# Substitutions in a nanobody designed against a Thioclava DUF924 family protein

Target, a DUF924 family protein from Thioclava: MEQIANITGFWCAQMGPERWFGEDGDLDEEMRRRFARLWRKARVGTLDGWLESAQGAWALIILLDQMPRHMFRAAPEAWAAEAQALDMAHVATARGYDLQVAGPLRQFFYFPYIHAEDPVAQAHGVALFRDRMPEGSVLDARLRQAVIARFGRFPWRNEIIGRRSTEEEARFLWNGGHALLRQGEEMSITLPAATISREDQF

Starting nanobody binder, numbered sequentially along the chain: EVQLVESGGGQVETGGSLRLSCQASGSSFSDYYMAWFRQRPGKEREFVATISPDGDTTTYGSSVKGRFTISRDNAKSTVYLQMNSLKPEDTAVYYCYAIVNLVESWGQGTQVTVSS

This is the structural model for those sequences.
Amino acid sequence: MEQIANITGFWCAQMGPERWFGEDGDLDEEMRRRFARLWRKARVGTLDGWLESAQGAWALIILLDQMPRHMFRAAPEAWAAEAQALDMAHVATARGYDLQVAGPLRQFFYFPYIHAEDPVAQAHGVALFRDRMPEGSVLDARLRQAVIARFGRFPWRNEIIGRRSTEEEARFLWNGGHALLRQGEEMSITLPAATISREDQF
Amino acid sequence: EVQLVESGGGQVETGGSLRLSCQASGSSFSDYYMAWFRQRPGKEREFVATISPDGDTTTYGSSVKGRFTISRDNAKSTVYLQMNSLKPEDTAVYYCYAIVNLVESWGQGTQVTVSS
Repeated sequence: MEQIANITGFWCAQMGPERWFGEDGDLDEEMRRRFARLWRKARVGTLDGWLESAQGAWALIILLDQMPRHMFRAAPEAWAAEAQALDMAHVATARGYDLQVAGPLRQFFYFPYIHAEDPVAQAHGVALFRDRMPEGSVLDARLRQAVIARFGRFPWRNEIIGRRSTEEEARFLWNGGHALLRQGEEMSITLPAATISREDQF
Repeated sequence: EVQLVESGGGQVETGGSLRLSCQASGSSFSDYYMAWFRQRPGKEREFVATISPDGDTTTYGSSVKGRFTISRDNAKSTVYLQMNSLKPEDTAVYYCYAIVNLVESWGQGTQVTVSS
């Protein structure tokens, strides 16, 4: 209960939407100091009881899916808990927890789907953004889906996790990768800057 | 959802001090993360300060760090913002913010005007 509130307060009150997807070394260090040990507990299932409520499930997904991207920039740990976060998101959406949460906070139940290197998860995530989030919010999800459809994985992760790029992936990265794909689609739509700008750096 | 009522705004001279209060209605105030935001003329709303439920952890926006202090009194369900060494650029509407059970609550705002 207290740790759920601490995660929620930090994410919503201290960071807020303008900082959720940005880079701030001081916030990263504070997040590591406060939450890295808790993240390790979550990794081994110690916090699975948080799935008994929408608030607990949300905080657990923030801790497993979102916080590592800040705490462990440019390290494999940034993505190490994504499969677990996806499992939690699937439980949460099956229980309707996402529908109990309004505004931009709801989207965090859906990010584990579009972070997955799996076309079935990607399709499900696109449907959730399309059906349960405001118009226009699905655009980042569709962009990620296109990357997974093309490569089966996110090529910008390859170097960091010790995964050899294919020739096609190397050309994609050389040409600017995800940022260039977003540029090519700007003619027909406008994407939220906070959603797009951070993905090229992780 | 909780109701938040700010008070203590007003006009003060440069270099002066002002103390804002925000009283929350509802049970379990000690479970809430509380924050102050402000909206300066022609600007977007910006983070000023936050305080953890137990009061042990505070964080400040860079423009107010060292001059403003956030505190809380859980027995009175009240959060405070002590503003010292006020400058004309601190002129803004100040909003109290709370989050509990993933429900955000905002106060109506209180005007602070710092005259030269």

All structures and effects below are computed with a structural model and remain plausible but unverified predictions.

## 1. S28G + Y33D + N101D

With S28G + Y33D + N101D, the binder likely falls far below the starting design, which remains the working design. In the binder's CDR1, Ser28 makes no steady contact, but Tyr33 packs against target Gly9 and Ala13 and hydrogen-bonds to Arg34. In CDR3, Asn101 contacts target Gln55, partly through a backbone hydrogen bond. The variant has no reliable placement. Losing the ring and adding two negative charges are both plausible causes.

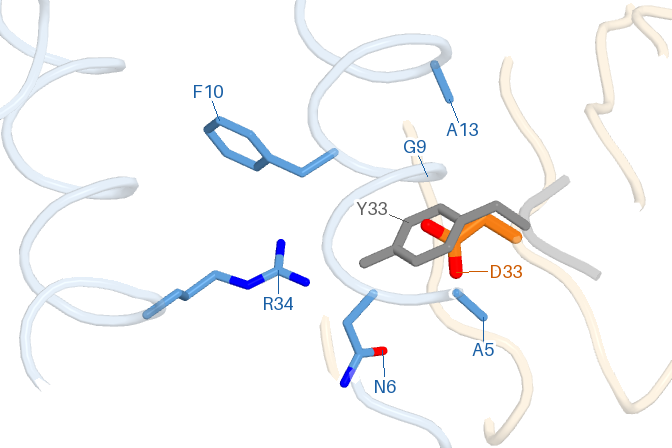
Y33D near target Gly9, Ala13 and Arg34, with the old side chain gray, the new one orange and target residues blue. Only one of the repeated predictions is pictured each time, with dashes for its possible hydrogen bonds; the text goes by what most predictions agree on, which may be fewer bonds.

## 2. F29A

Scoring F29A suggests better binding, and it enters the working design. Neither residue at this CDR1 position steadily touches the target. Binder Pro53 gains packing against target Ala5, while Thr50 loses target Gln14 and Asn101 loses its backbone hydrogen bond. The effect appears indirect, perhaps a resettling of the loops.

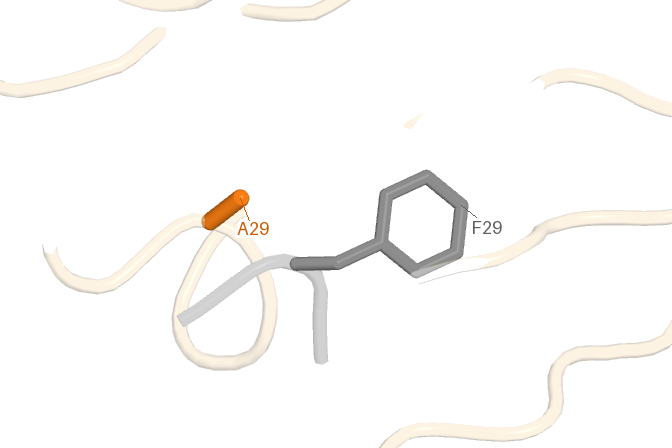
F29A, with no target residue close enough to draw.

## 3. Y33F + P53L + D54Y

The predicted effect of Y33F + P53L + D54Y is a reduction in binding, so the working design stands. Phe33, lacking the hydroxyl, keeps target Gly9 but exchanges Asn6 for Ala13. In CDR2, Leu53 packs against target Glu2 where proline met Ala5. Tyr54 still touches Glu2 and removes aspartate's like-charge pairing with it. Any relief from that repulsion seems outweighed, though no single cause is isolated.

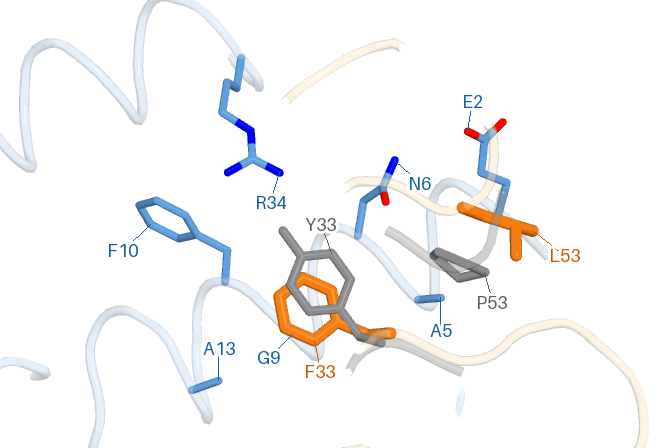
Y33F and P53L beside target Glu2, Ala5, Asn6, Gly9 and Ala13.

## 4. S52T

With S52T, the binder likely ranks alongside the working design, which is retained. Ser52 in CDR2 grazes target Glu2 and Asn6, whereas threonine grazes Asn6 and Arg34. Both small hydroxyl side chains seem too short to engage this polar patch firmly.

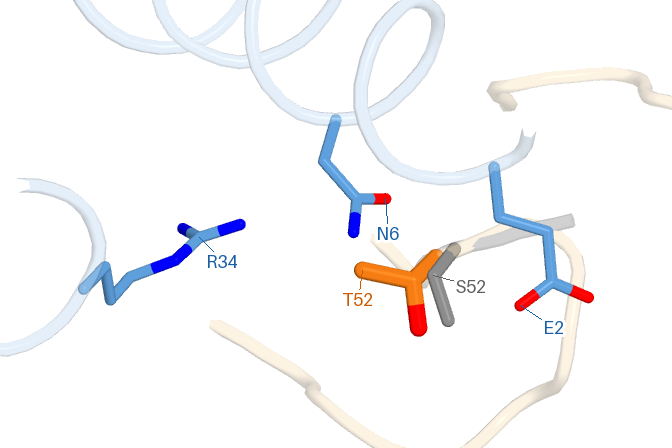
S52T near target Glu2, Asn6 and Arg34.

## 5. E104S

Scoring E104S suggests poorer binding, and it is not adopted. Glu104 in CDR3 only brushes target Cys12, yet with serine the complex cannot be modelled confidently. So faint a contact does not explain the loss.

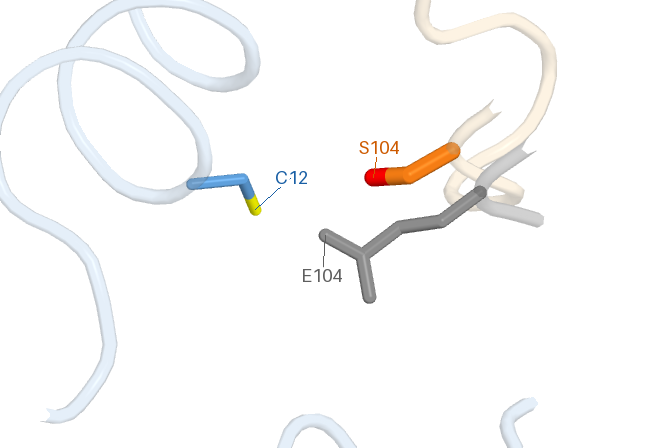
E104S near target Cys12.

## 6. Y97L + N101E + L102Y

For Y97L + N101E + L102Y, the computed effect is a large reduction in binding, and the working design is unchanged. All three replace CDR3 contacts: Tyr97 with target Ala13, Asn101 with Gln55, and Leu102 with Gln55, Trp58, Val101 and Leu105. No dependable binding mode remains. Tyrosine may be too bulky for leucine's largely hydrophobic pocket, although the other substitutions could contribute.

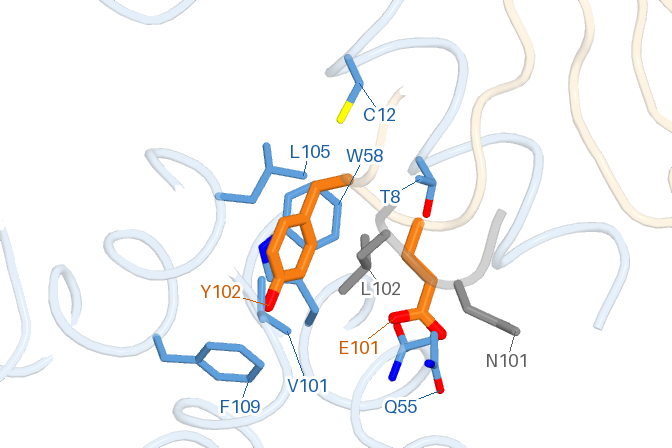
L102Y and N101E laid onto the earlier pose, near target Gln55, Trp58, Val101 and Leu105.

## 7. L102P

With L102P, the binder likely ranks far below the working design, so leucine stays. The model no longer places the binder with confidence. Proline cannot reach as far toward target Trp58, Val101 and Leu105, and it constrains the backbone, so it may both empty the pocket and distort CDR3.

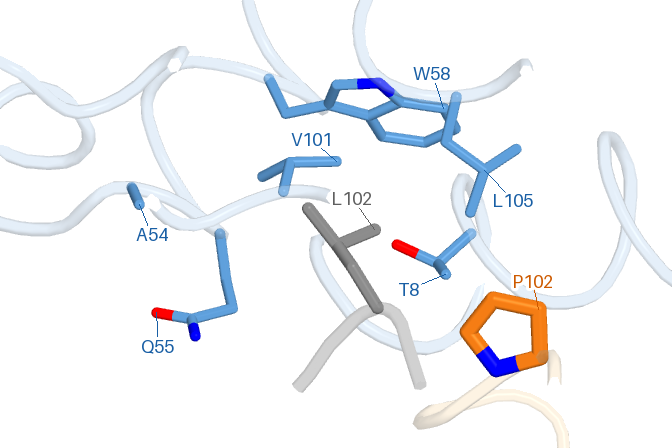
L102P laid onto the earlier pose, near target Gln55, Trp58, Val101 and Leu105.

## 8. D31P + Y33W + V100E

Scoring D31P + Y33W + V100E suggests better binding, and all three are carried forward. Binder positions 31 and 100 make no steady contact before or after. Trp33 keeps tyrosine's packing against target Asn6 and Gly9, adds Ala5, and hydrogen-bonds to the Ala5 backbone. Binder Ala35, Tyr97 and Glu104 gain contacts with target Ala13, Cys12 and Leu105, respectively, while Pro53 loses Ala5.

A broad indole with an NH donor should suit a helix face left open by alanine and glycine. Tryptophan is thus a plausible contributor, but it is not introduced alone.

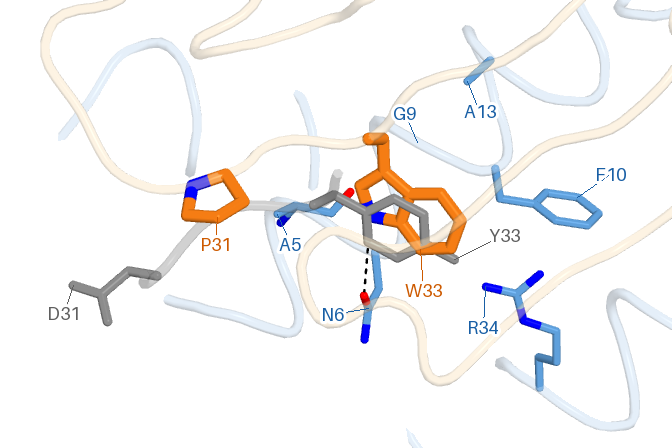
Y33W and D31P, with target Ala5, Asn6, Gly9 and Ala13.

## 9. M34S

The modelled effect of M34S on binding is an improvement, and it joins the working design. Neither methionine nor serine steadily contacts the target, so contacts do not account for the gain. This CDR1 position usually faces the nanobody core and might influence how neighboring Trp33 is presented.

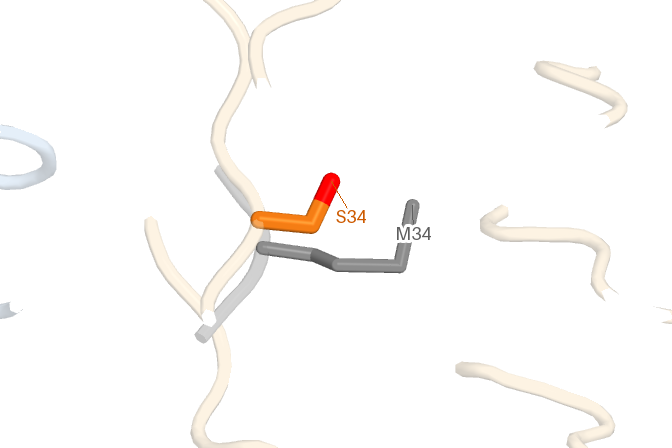
M34S, with no target residue within drawing range.

## 10. S52R + T57S + E104S

With S52R + T57S + E104S, the binder likely falls far below the working design, and none is kept. Ser52 and Thr57 in CDR2 have no steady contacts, while Glu104 now packs against target Leu105. The variant's placement is uncertain. E104S is a suspect, given variant 5, but the CDR2 substitutions cannot be judged separately here.

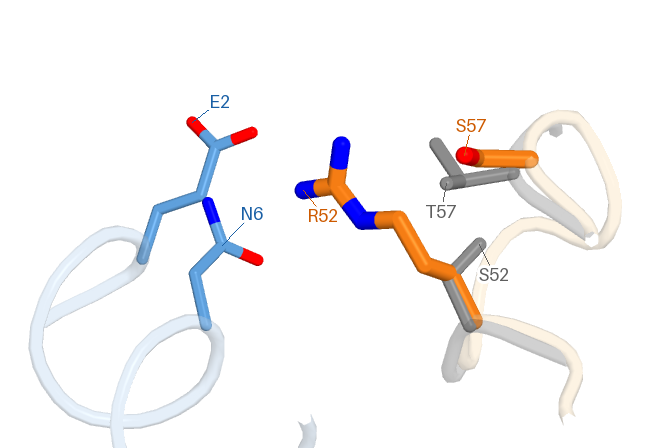
S52R and T57S laid onto the earlier pose, near target Glu2 and Asn6.

## 11. W33L + Y97R + N101L

Scoring W33L + Y97R + N101L suggests much poorer binding, leaving the working design in place. No credible pose emerges. Leucine cannot reproduce the Trp33 side-chain hydrogen bond to target Ala5, and arginine puts a charge where Tyr97 covers target Cys12 and Ala13. Leu101 replaces a polar partner of target Gln55, to which Asn101 has regained its backbone hydrogen bond. Any of these could matter.

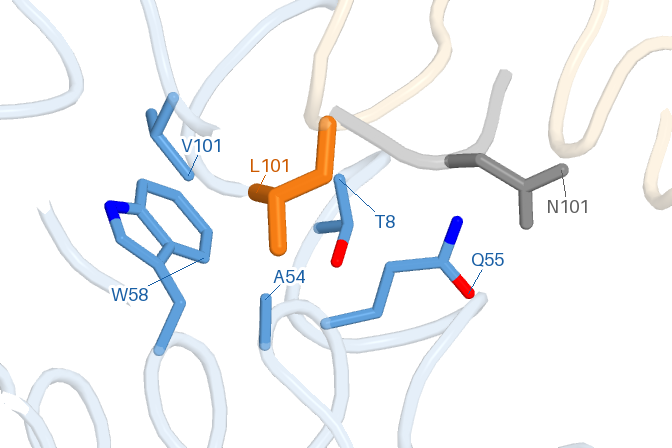
N101L near target Thr8, Gln55 and Trp58.

## 12. T58L

The effect of T58L on binding is predicted to be neutral, and threonine is retained. Neither side chain at this CDR2 position engages the target. Binder Trp33 gains packing against target Ala13, without evident benefit.

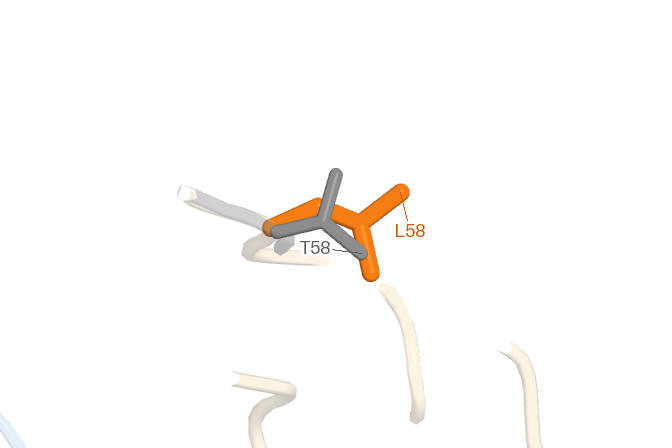
T58L, with no target residue near enough to show.

## 13. S52R + P53Y + T57S

With S52R + P53Y + T57S, the binder likely ranks far above the working design and replaces it. Arg52 forms a salt bridge with target Glu2 where serine had no steady contact, while positions 53 and 57 remain free of contacts. Binder Tyr32, Phe37 and Phe47 gain packing against target Ala5, Gln14 and Ala13, respectively. Trp33 stops packing against Ala5 but keeps its hydrogen bond, and Asn101 loses its own.

Arginine's reach and positive charge suit the acidic Glu2. Variant 10 shares both S52R and T57S, so the contrast presumably reflects keeping Glu104, adding Tyr53, or both.

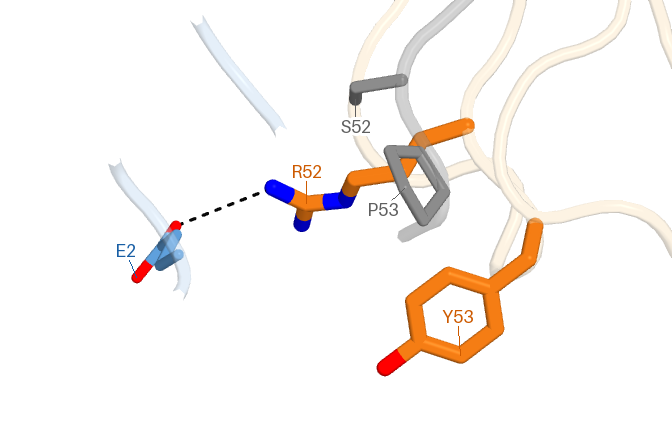
S52R and P53Y beside target Glu2.

## 14. W33P + Y97F + I99R

Scoring W33P + Y97F + I99R suggests far weaker binding, and the working design stands. The model finds no convincing complex. Proline removes the indole that meets target Ala5 and Gly9, and arginine brings charge to the site where Ile99 of CDR3 packs against target Thr8 and Cys12. Both seem more disruptive than losing the Tyr97 hydroxyl, although the effects are not separated.

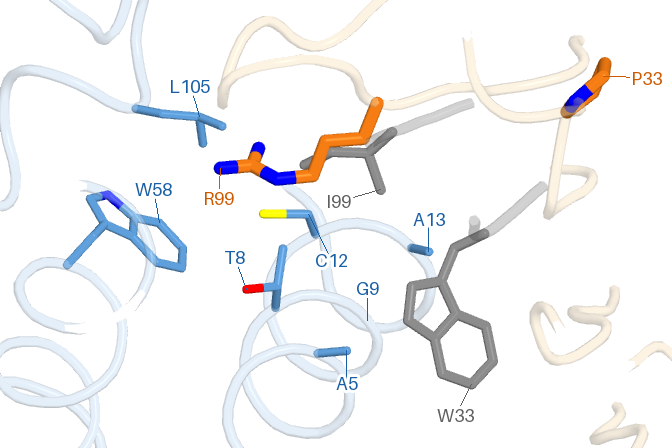
I99R and W33P laid onto the earlier pose, near target Ala5, Thr8, Gly9 and Cys12.

## 15. A29F + I99F + N101D

For A29F + I99F + N101D, the expected effect is a large reduction in binding, so none is adopted. The pose again becomes unreliable. A29F reverses the favorable substitution of variant 2, Phe99 may crowd target Thr8 and Cys12, and Asp101 places a charge beside target Gln55. Their individual shares are unknown.

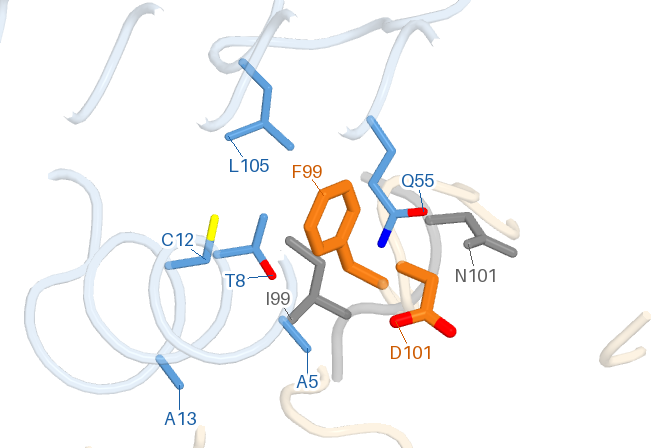
I99F and N101D near target Thr8, Cys12 and Gln55.

## 16. Y32G

With Y32G, the binder likely ranks level with the working design, which keeps tyrosine. Glycine gives up this CDR1 contact with target Ala5, while binder Asn101 recovers its backbone hydrogen bond to target Gln55. The ring's packing appears dispensable or compensated.

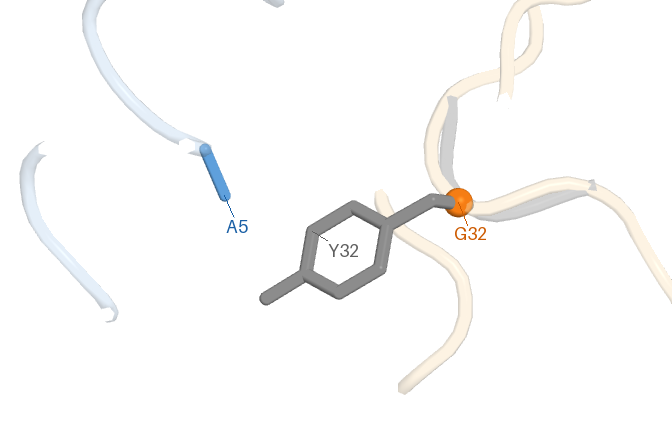
Y32G near target Ala5.

## 17. R52T

Scoring R52T suggests much poorer binding, so arginine stays. The salt bridge to target Glu2 disappears, threonine only skims target Asn6 and Arg34, and the binder shifts. Trp33 gains target Asn6 and Phe10 but loses its hydrogen bond to Ala5. Tyr32 and Ala35 lose their packing, and binder Asp54 approaches the like-charged Glu2. This single substitution supports Arg52 as an anchor for the pose.

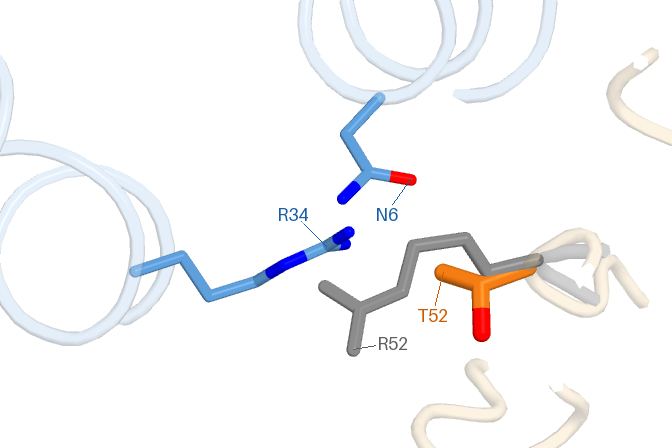
R52T near target Asn6 and Arg34, with the old binder laid onto the new pose.

## Final design and target preferences

The best design is variant 13, which carries F29A + D31P + Y33W + M34S + S52R + P53Y + T57S + V100E. It has a confidently modelled interface and is predicted to bind far better than the starting design.

Final sequence: EVQLVESGGGQVETGGSLRLSCQASGSSASPYWSAWFRQRPGKEREFVATIRYDGDSTTYGSSVKGRFTISRDNAKSTVYLQMNSLKPEDTAVYYCYAIENLVESWGQGTQVTVSS

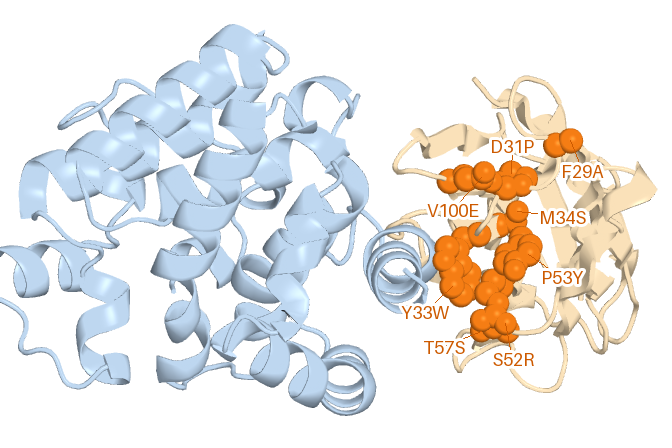
The final complex, with the target pale blue, the binder pale orange and side chains that differ from the start as orange spheres.

The predictions favor a binder that covers the target's N-terminal helix with aromatic and aliphatic side chains: Trp33 over Gly9 with a hydrogen bond to the Ala5 backbone, Tyr97 on Cys12 and Ala13, and Ile99 on Thr8 and Cys12. They also favor a long, positive Arg52 opposite target Glu2, and Leu102 in the pocket lined by target Trp58, Val101 and Leu105. Framework residues, never varied here, extend the interface: Phe37 and Phe47 meet target Ala13 and Gln14, while Glu44 and Arg45 form salt bridges with target Arg19 and Glu18, respectively. Away from the interface, small residues are preferred at binder positions 29 and 34.

The clearest substitutions to avoid are threonine in place of Arg52, proline at 102 and serine at 104. Non-aromatic residues at 33, arginine at 97 or 99, and replacements for Asn101 beside target Gln55 also look unfavorable, though that evidence comes only from combined substitutions.